Reshaping a nanobody against a nuclear transport factor 2 family protein

The starting design is a nanobody seated against a mostly helical patch of its target, a nuclear transport factor 2 family protein from Dechloromonas agitata. Binding has not been measured; every structure and outcome here is a computed prediction.

Target: MPDQPTTRFNPEAQSLWDHVTHRWSLARDHDAAAIRPLLHPASVGWDMNSPLPHDREAAVQSVAGDSPRVIEHALKPLSVRVYDHSVGVAHDTYTATRGAEGSGARQITGKWSEVYLGRKGTWLMINVSGKPDVDAERERNP

Starting nanobody: QVQLQESGGGLVQPGGSLRLSCAASGTTISNRIMGWYRQAPGKERELVASIYTNGNAYYAESVEGRFTISRDNVKNTLYLQMNSLKPEDTAMYYCRDYDTRSWGQGTQVTVSS

This is the structural model for those sequences.
Amino acid sequence: MPDQPTTRFNPEAQSLWDHVTHRWSLARDHDAAAIRPLLHPASVGWDMNSPLPHDREAAVQSVAGDSPRVIEHALKPLSVRVYDHSVGVAHDTYTATRGAEGSGARQITGKWSEVYLGRKGTWLMINVSGKPDVDAERERNP
Amino acid sequence: QVQLQESGGGLVQPGGSLRLSCAASGTTISNRIMGWYRQAPGKERELVASIYTNGNAYYAESVEGRFTISRDNVKNTLYLQMNSLKPEDTAMYYCRDYDTRSWGQGTQVTVSS
Repeated sequence: MPDQPTTRFNPEAQSLWDHVTHRWSLARDHDAAAIRPLLHPASVGWDMNSPLPHDREAAVQSVAGDSPRVIEHALKPLSVRVYDHSVGVAHDTYTATRGAEGSGARQITGKWSEVYLGRKGTWLMINVSGKPDVDAERERNP
Repeated sequence: QVQLQESGGGLVQPGGSLRLSCAASGTTISNRIMGWYRQAPGKERELVASIYTNGNAYYAESVEGRFTISRDNVKNTLYLQMNSLKPEDTAMYYCRDYDTRSWGQGTQVTVSS
């Protein structure tokens, strides 16, 4: 049976989803030091609004950067699969509410595709790609 | 309102053991990701361990094999068992609830001979 969007996963897929959720919480909280060891040294990410993918250090810097405060966030799994006990792939959507202190909050949504290597009870991210659902121009011209 | 209260810190010799507790109120911890952080003087707060909803755990490399995170759903309490303690483990230890973004007040662990 295929996984349900909001139901429990088999144990291996649940382990992956918990790890995805954990990493997302660390990123939400700008915890760059905790994020670094969760990324493979050769990991590659791609914000598809950017012309080029980025390496691990750029990902860590983006977590540490002076980005808007995240007031609220939620992830929804679309597909969570583990292959050969060693490769995990998660596709998910996100909703995040961000705002500067004392200004109106903005809600953004988008999609992530994430790839992990499995190692004895834990996961190491090797790839993440994402795209916002809303054009960047709409966010600039509310 | 979520409240987290740490206890179990103290002074211990190198190689000794301590068990930290974090009692939670205003929420249940059984189905969420919880963590332990520590902060040594003059350093940034750092993640030590997290426990996932399924009971699996993440550990920082510096403590893996020595520390064990666990929880008791009946007592609504998170634990950190710390074995083979080293002077570099000296820090204020904080409990973290990622869902509510709550911190405890901290409990001091001091490892010295």

Numbering runs sequentially along each chain, not by an antibody scheme. The binder's I33, S50, Y52, Y58 and Y98 gather around target H22, while Y52 and T53 in CDR2 reach target D18. In CDR3, R96 and R101 form salt bridges with target D29. From the framework, Y37 hydrogen-bonds to target D31 and L47 rests on target A34. Each variant makes swaps in the template, the best binder so far, and is judged against it.

Q: What happens with I33Y in CDR1 and Y52V in CDR2?

A: Predicted binding is greatly reduced. In the template, I33 lies against target T21 and H22, and Y52 hydrogen-bonds to target H19 and H22. Tyrosine may crowd the first site, and valine cannot supply those bonds, but the variant has no reliable placement and neither swap can be singled out.

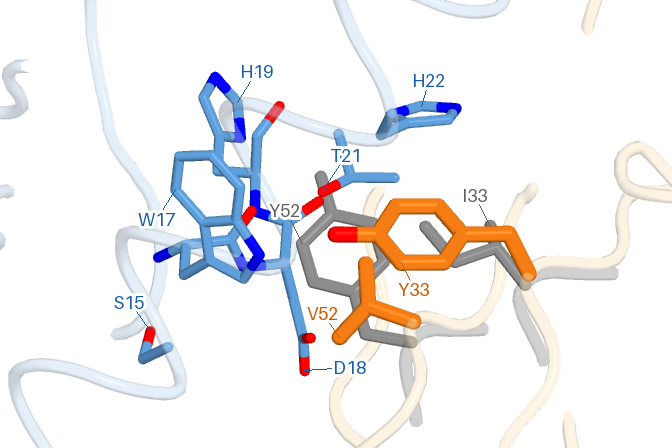
I33Y and Y52V, laid onto the template's pose near target D18, H19, T21 and H22, with old side chains gray, new ones orange and target residues blue. Dashes in these pictures mark polar contacts in a single prediction; some don't hold up in repeat predictions, and the text doesn't count them.

Q: How about N56A in CDR2 with Y98D in CDR3?

A: The pair is predicted to be very harmful, leaving the binder's position uncertain. N56 only grazes target S15, whereas Y98 covers target H22, S25 and L26. Trading that ring for a short, charged side chain is the likelier cause, though the swaps are not separated.

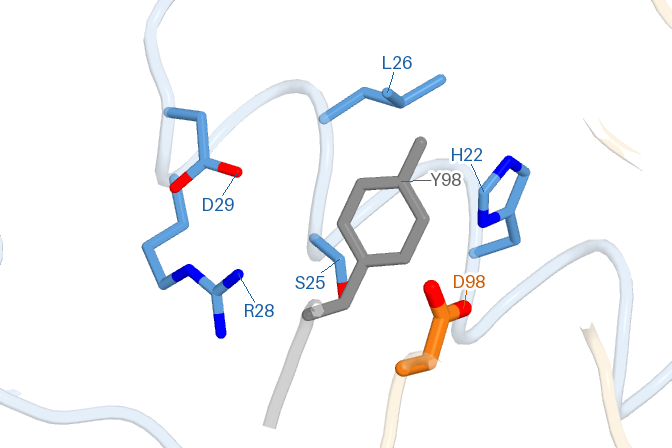
Y98D beside target H22, S25, L26 and R28.

Q: What do S50D and Y52F, both in CDR2, do together?

A: The modelled interaction gets weaker. D50 keeps serine's hydrogen bond to target H22, but F52 loses tyrosine's hydrogen bonds and its contact with target D18. The binder shifts: R96 gains a salt bridge to target D31, while I33 leaves target T21 and Y98 leaves target S25.

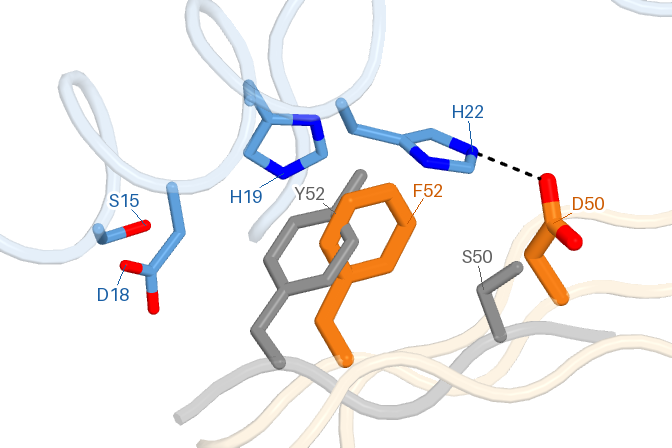
S50D and Y52F near target D18, H19 and H22.

Q: And Y52F by itself?

A: It is predicted to be highly deleterious, and no dependable pose emerges. Only a hydroxyl is removed, which suggests that this template relies on its hydrogen bonds to target H19 and H22. The contacts do not explain why adding S50D softens the loss.

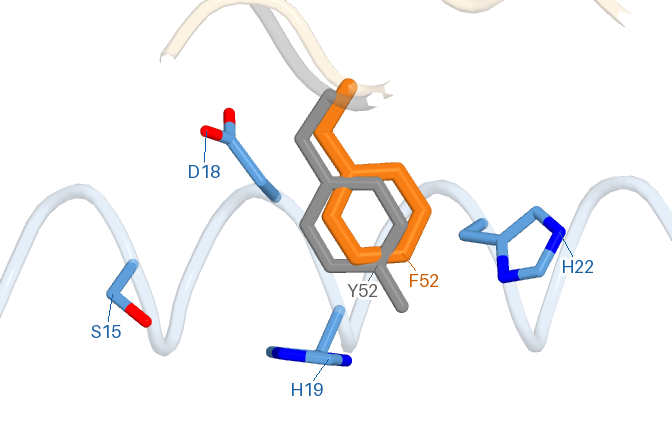
Y52F near target D18, H19 and H22.

Q: What if I33N in CDR1 is paired with Y58F in CDR2?

A: This is predicted to weaken binding sharply, and the binder cannot be placed with confidence. Asparagine puts a polar group where I33 meets target T21 and H22, and the ring lying on target H22 and L38 loses its hydroxyl. Either swap could be responsible.

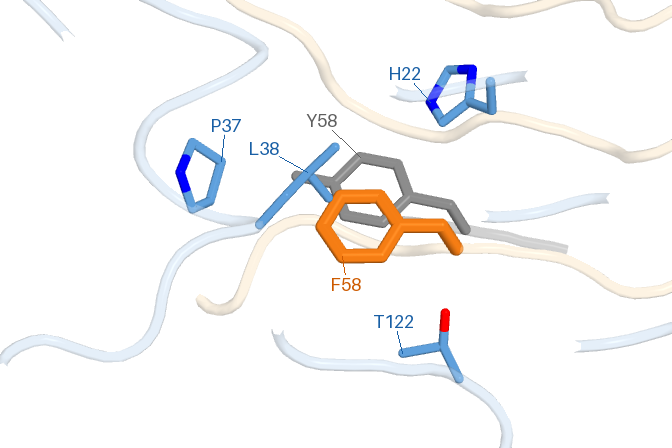
Y58F beside target H22, P37 and L38.

Q: What comes of combining Y52F with its CDR2 neighbor N54S?

A: Predicted binding is improved. N54 only brushes the target, but the shorter S54 sits against target Q14 and hydrogen-bonds to target D18. F52 rests on target D18 and H22. Binder N56 gains a bond to D18 as T53 loses its own, and I33 leaves target T21. Since Y52F alone fares badly, serine makes the difference, perhaps by anchoring the loop afresh. Both swaps enter the template.

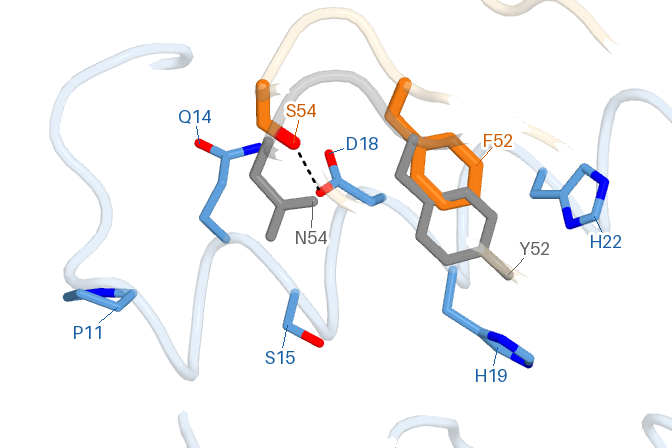
Y52F and N54S near target Q14, D18, H19 and H22.

Q: What does T53S, between those positions, do?

A: It is predicted to be helpful and is carried forward. Neither threonine nor serine holds a steady target contact here, so contacts do not explain the gain. Removing the branching methyl may let the loop settle more easily.

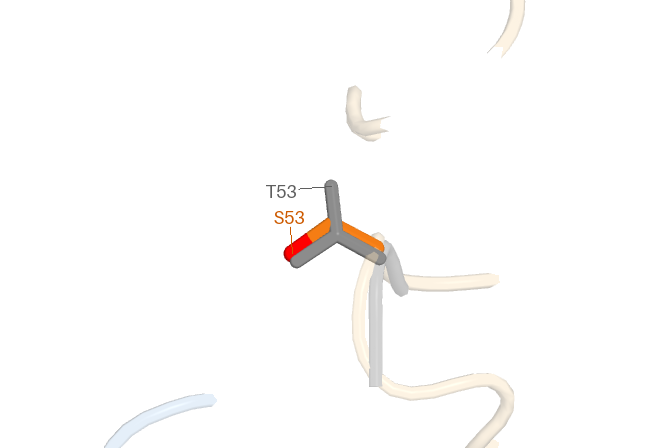
T53S, with no target residue close enough to be drawn.

Q: How do F52H and Y98F fare together?

A: The modelled interaction gets much weaker. H52 stays on target D18 and bonds to target T21 but leaves H22, and binder S54 slips off target Q14. Y98, which in this template also hydrogen-bonds to target H22, gives way to a ring touching neither H22 nor S25. Uncovering H22 may be the cost, but this variant cannot divide the blame.

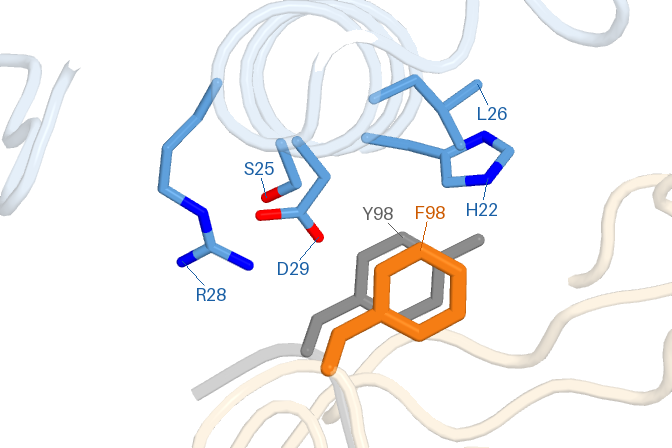
Y98F beside target H22, S25, L26 and R28.

Q: What if F52Y restores the original tyrosine?

A: Predicted binding is reduced. The ring still lies on target D18 and H22 and even adds a hydrogen bond to H22, so the contacts show no obvious loss. With S54 present, the hydroxyl may no longer repay the cost of shedding its water.

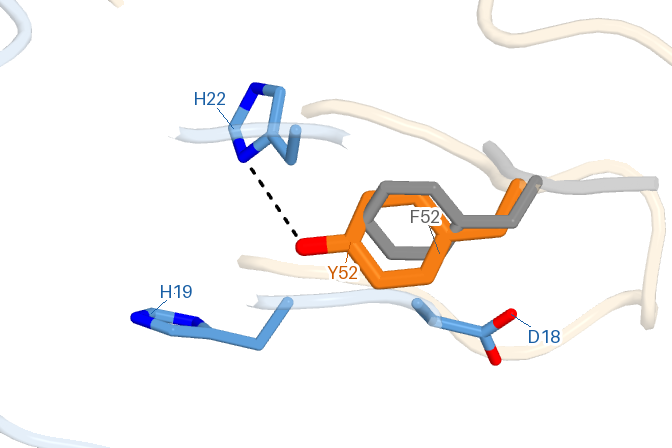
F52Y near target D18, H19 and H22.

Q: How does Y58T in CDR2 turn out?

A: It is predicted to be very harmful, with no trustworthy pose. Y58 spans target H22 and L38, and threonine is probably too short to cover that surface.

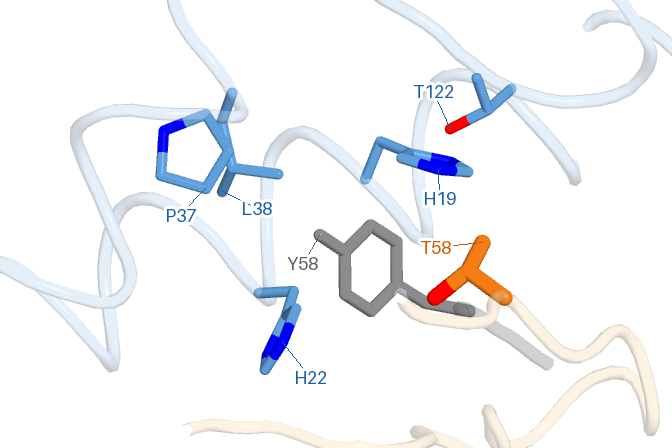
Y58T beside target H22, P37 and L38.

Q: What follows from making F52Y and S54N at once?

A: Predicted binding is greatly reduced. Y52 again bonds to target H19 and H22, S53 bonds to target D18, and I33 regains target T21. However, binder positions 54 and 56 lose their bonds to D18, and Y58 leaves H22. The restored contacts appear to be worth less than those they displace.

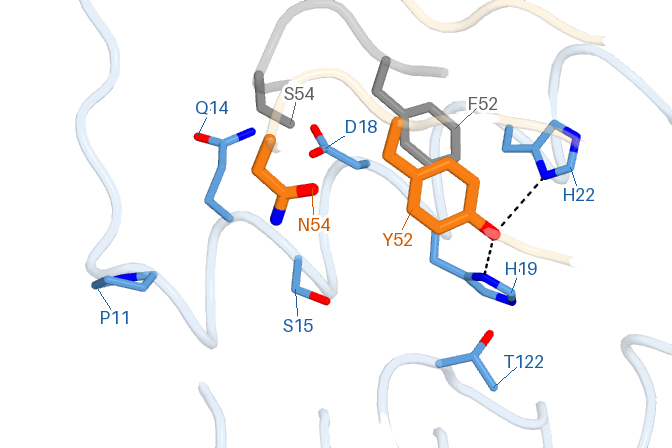
F52Y and S54N near target Q14, D18, H19 and H22.

Q: What does F52H do alone?

A: It is predicted to weaken binding severely. Histidine gains hydrogen bonds to target D18 and T21 but gives up the contact with target H22, and binder S54 again leaves target Q14. New polar bonds seem a poor substitute for a larger ring against H22.

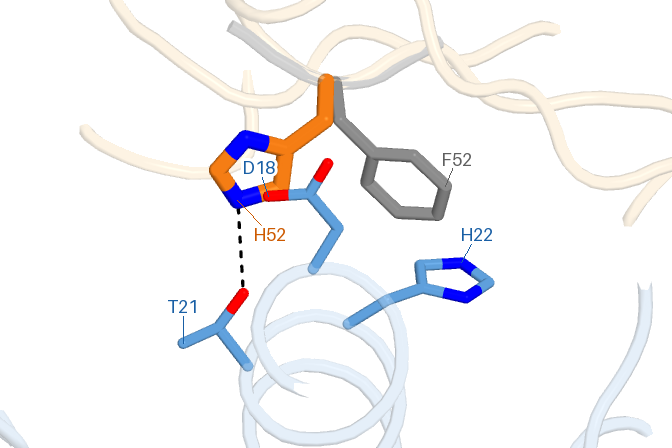
F52H near target D18, T21 and H22.

Q: What about S54G?

A: The modelled interaction gets far weaker. With no side chain, glycine loses the hydrogen bond to target D18 and the contact with target Q14, although I33 regains target T21. This supports serine's role as an anchor, and glycine may also loosen the loop.

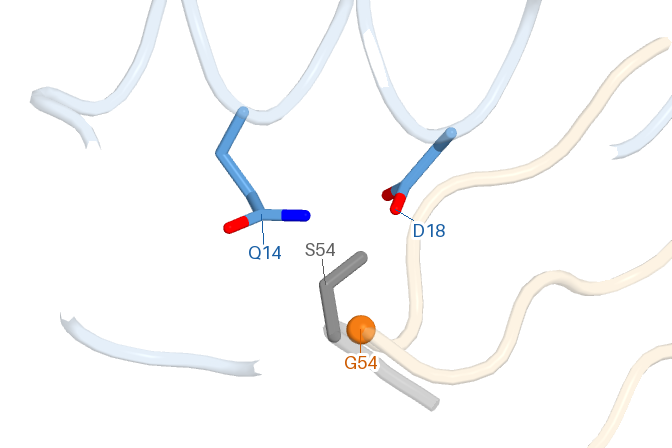
S54G near target Q14 and D18.

Q: How does S50D fare on the current template?

A: It is predicted to be strongly deleterious, and the binder finds no convincing placement. The small, neutral S50 touches and hydrogen-bonds to target H22, where a charge may be hard to accommodate. Aspartate keeps that bond in the earlier variant, but in a shifted pose.

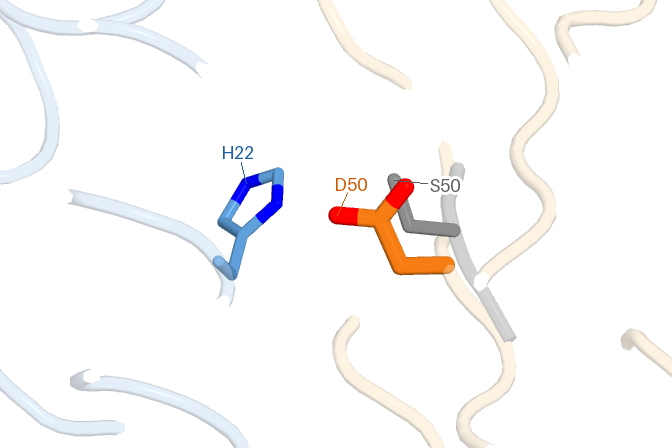
S50D beside target H22.

Q: What happens when F52Y accompanies N56G in CDR2?

A: Predicted binding is sharply reduced. Y52 picks up a hydrogen bond to target H19, while glycine forfeits N56's bond to target D18. F52Y alone costs less, so N56G probably adds to the damage, through that lost bond or a floppier loop.

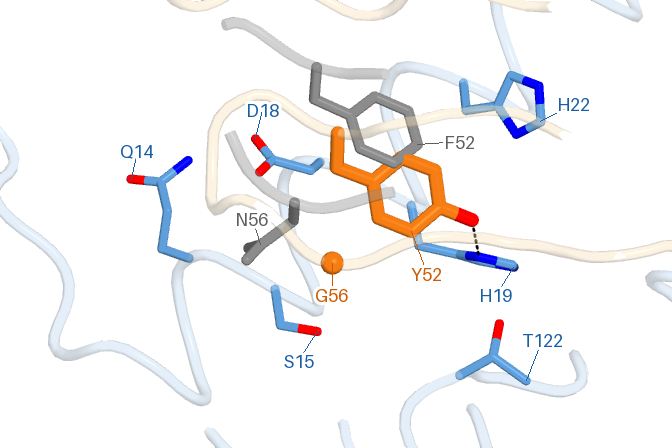
F52Y and N56G near target D18, H19 and H22.

Q: What does Y98F do alone?

A: It is predicted to be beneficial and joins the template. F98 keeps the ring's contacts with target H22, S25 and L26 and the backbone hydrogen bond to target R28, losing only the bond to H22. A less polar ring may be cheaper to bury. The earlier pairing's loss therefore points to F52H.

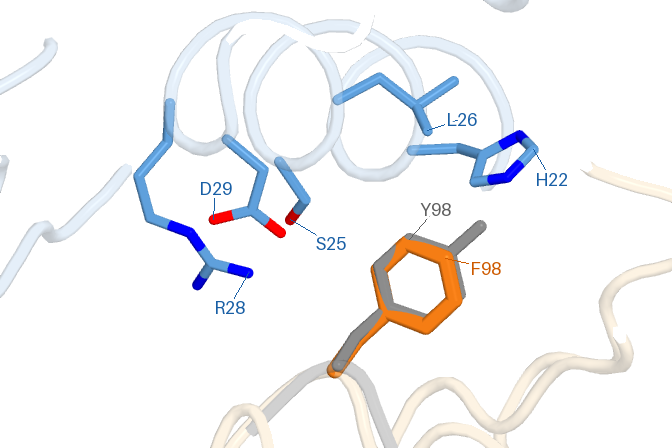
Y98F beside target H22, S25, L26 and R28.

Q: And F98H at the same CDR3 position?

A: The modelled interaction gets much weaker. The backbone bond to target R28 survives, but the contacts with target H22, S25 and L26 vanish. Histidine is probably too small and polar for this patch.

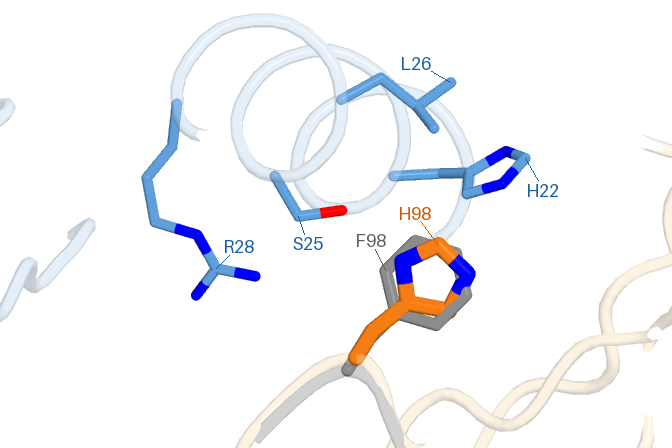
F98H beside target H22, S25, L26 and R28.

Q: What is the effect of N56Y with F98I?

A: The pair is predicted to be very harmful, and the pose becomes unreliable. Bulky tyrosine replaces the amide bonded to target D18, and branched isoleucine replaces the flat ring on target H22, S25 and L26. Either could spoil the fit.

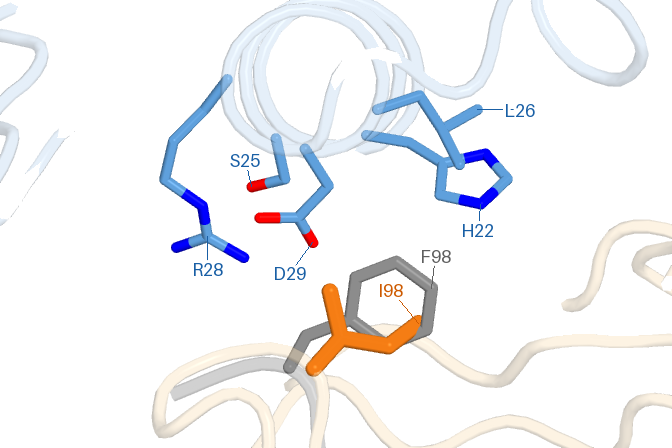
F98I, laid onto the template's pose near target H22, S25, L26 and R28.

The best design overall carries Y52F, T53S, N54S and Y98F. Its predicted binding is greatly improved over the start, and its interface is modelled with confidence.

Final nanobody: QVQLQESGGGLVQPGGSLRLSCAASGTTISNRIMGWYRQAPGKERELVASIFSSGNAYYAESVEGRFTISRDNVKNTLYLQMNSLKPEDTAMYYCRDFDTRSWGQGTQVTVSS

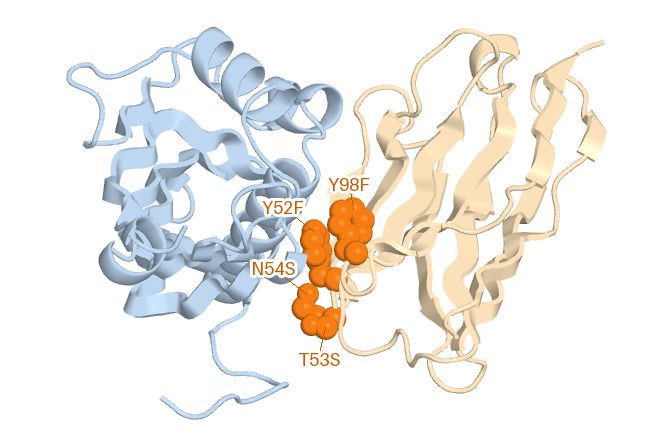
The whole final complex, with the target pale blue, the binder pale orange and the side chains that differ from the start as orange spheres.

For this target, the predictions favor a binder that surrounds target H22 with rings: phenylalanine at 52 and 98 and tyrosine at 58, supported by the nonpolar I33 and a small, neutral S50. Target D18 is best met by compact hydrogen-bond donors, the binder's S54 and N56, with serine preferred nearby at 53. These choices are linked, since phenylalanine beats tyrosine at 52 only with S54 present. The best design also retains the salt bridges from R96 and R101 to target D29 and the framework contacts of Y37 and L47, though no swap tests them.

The predictions disfavor histidine at binder positions 52 and 98, aspartate at 50, threonine in place of the ring at 58, and swaps that remove the bonds from 54 or 56 to target D18. They give little reason to add a hydrogen bond if it costs a ring its contact with target H22.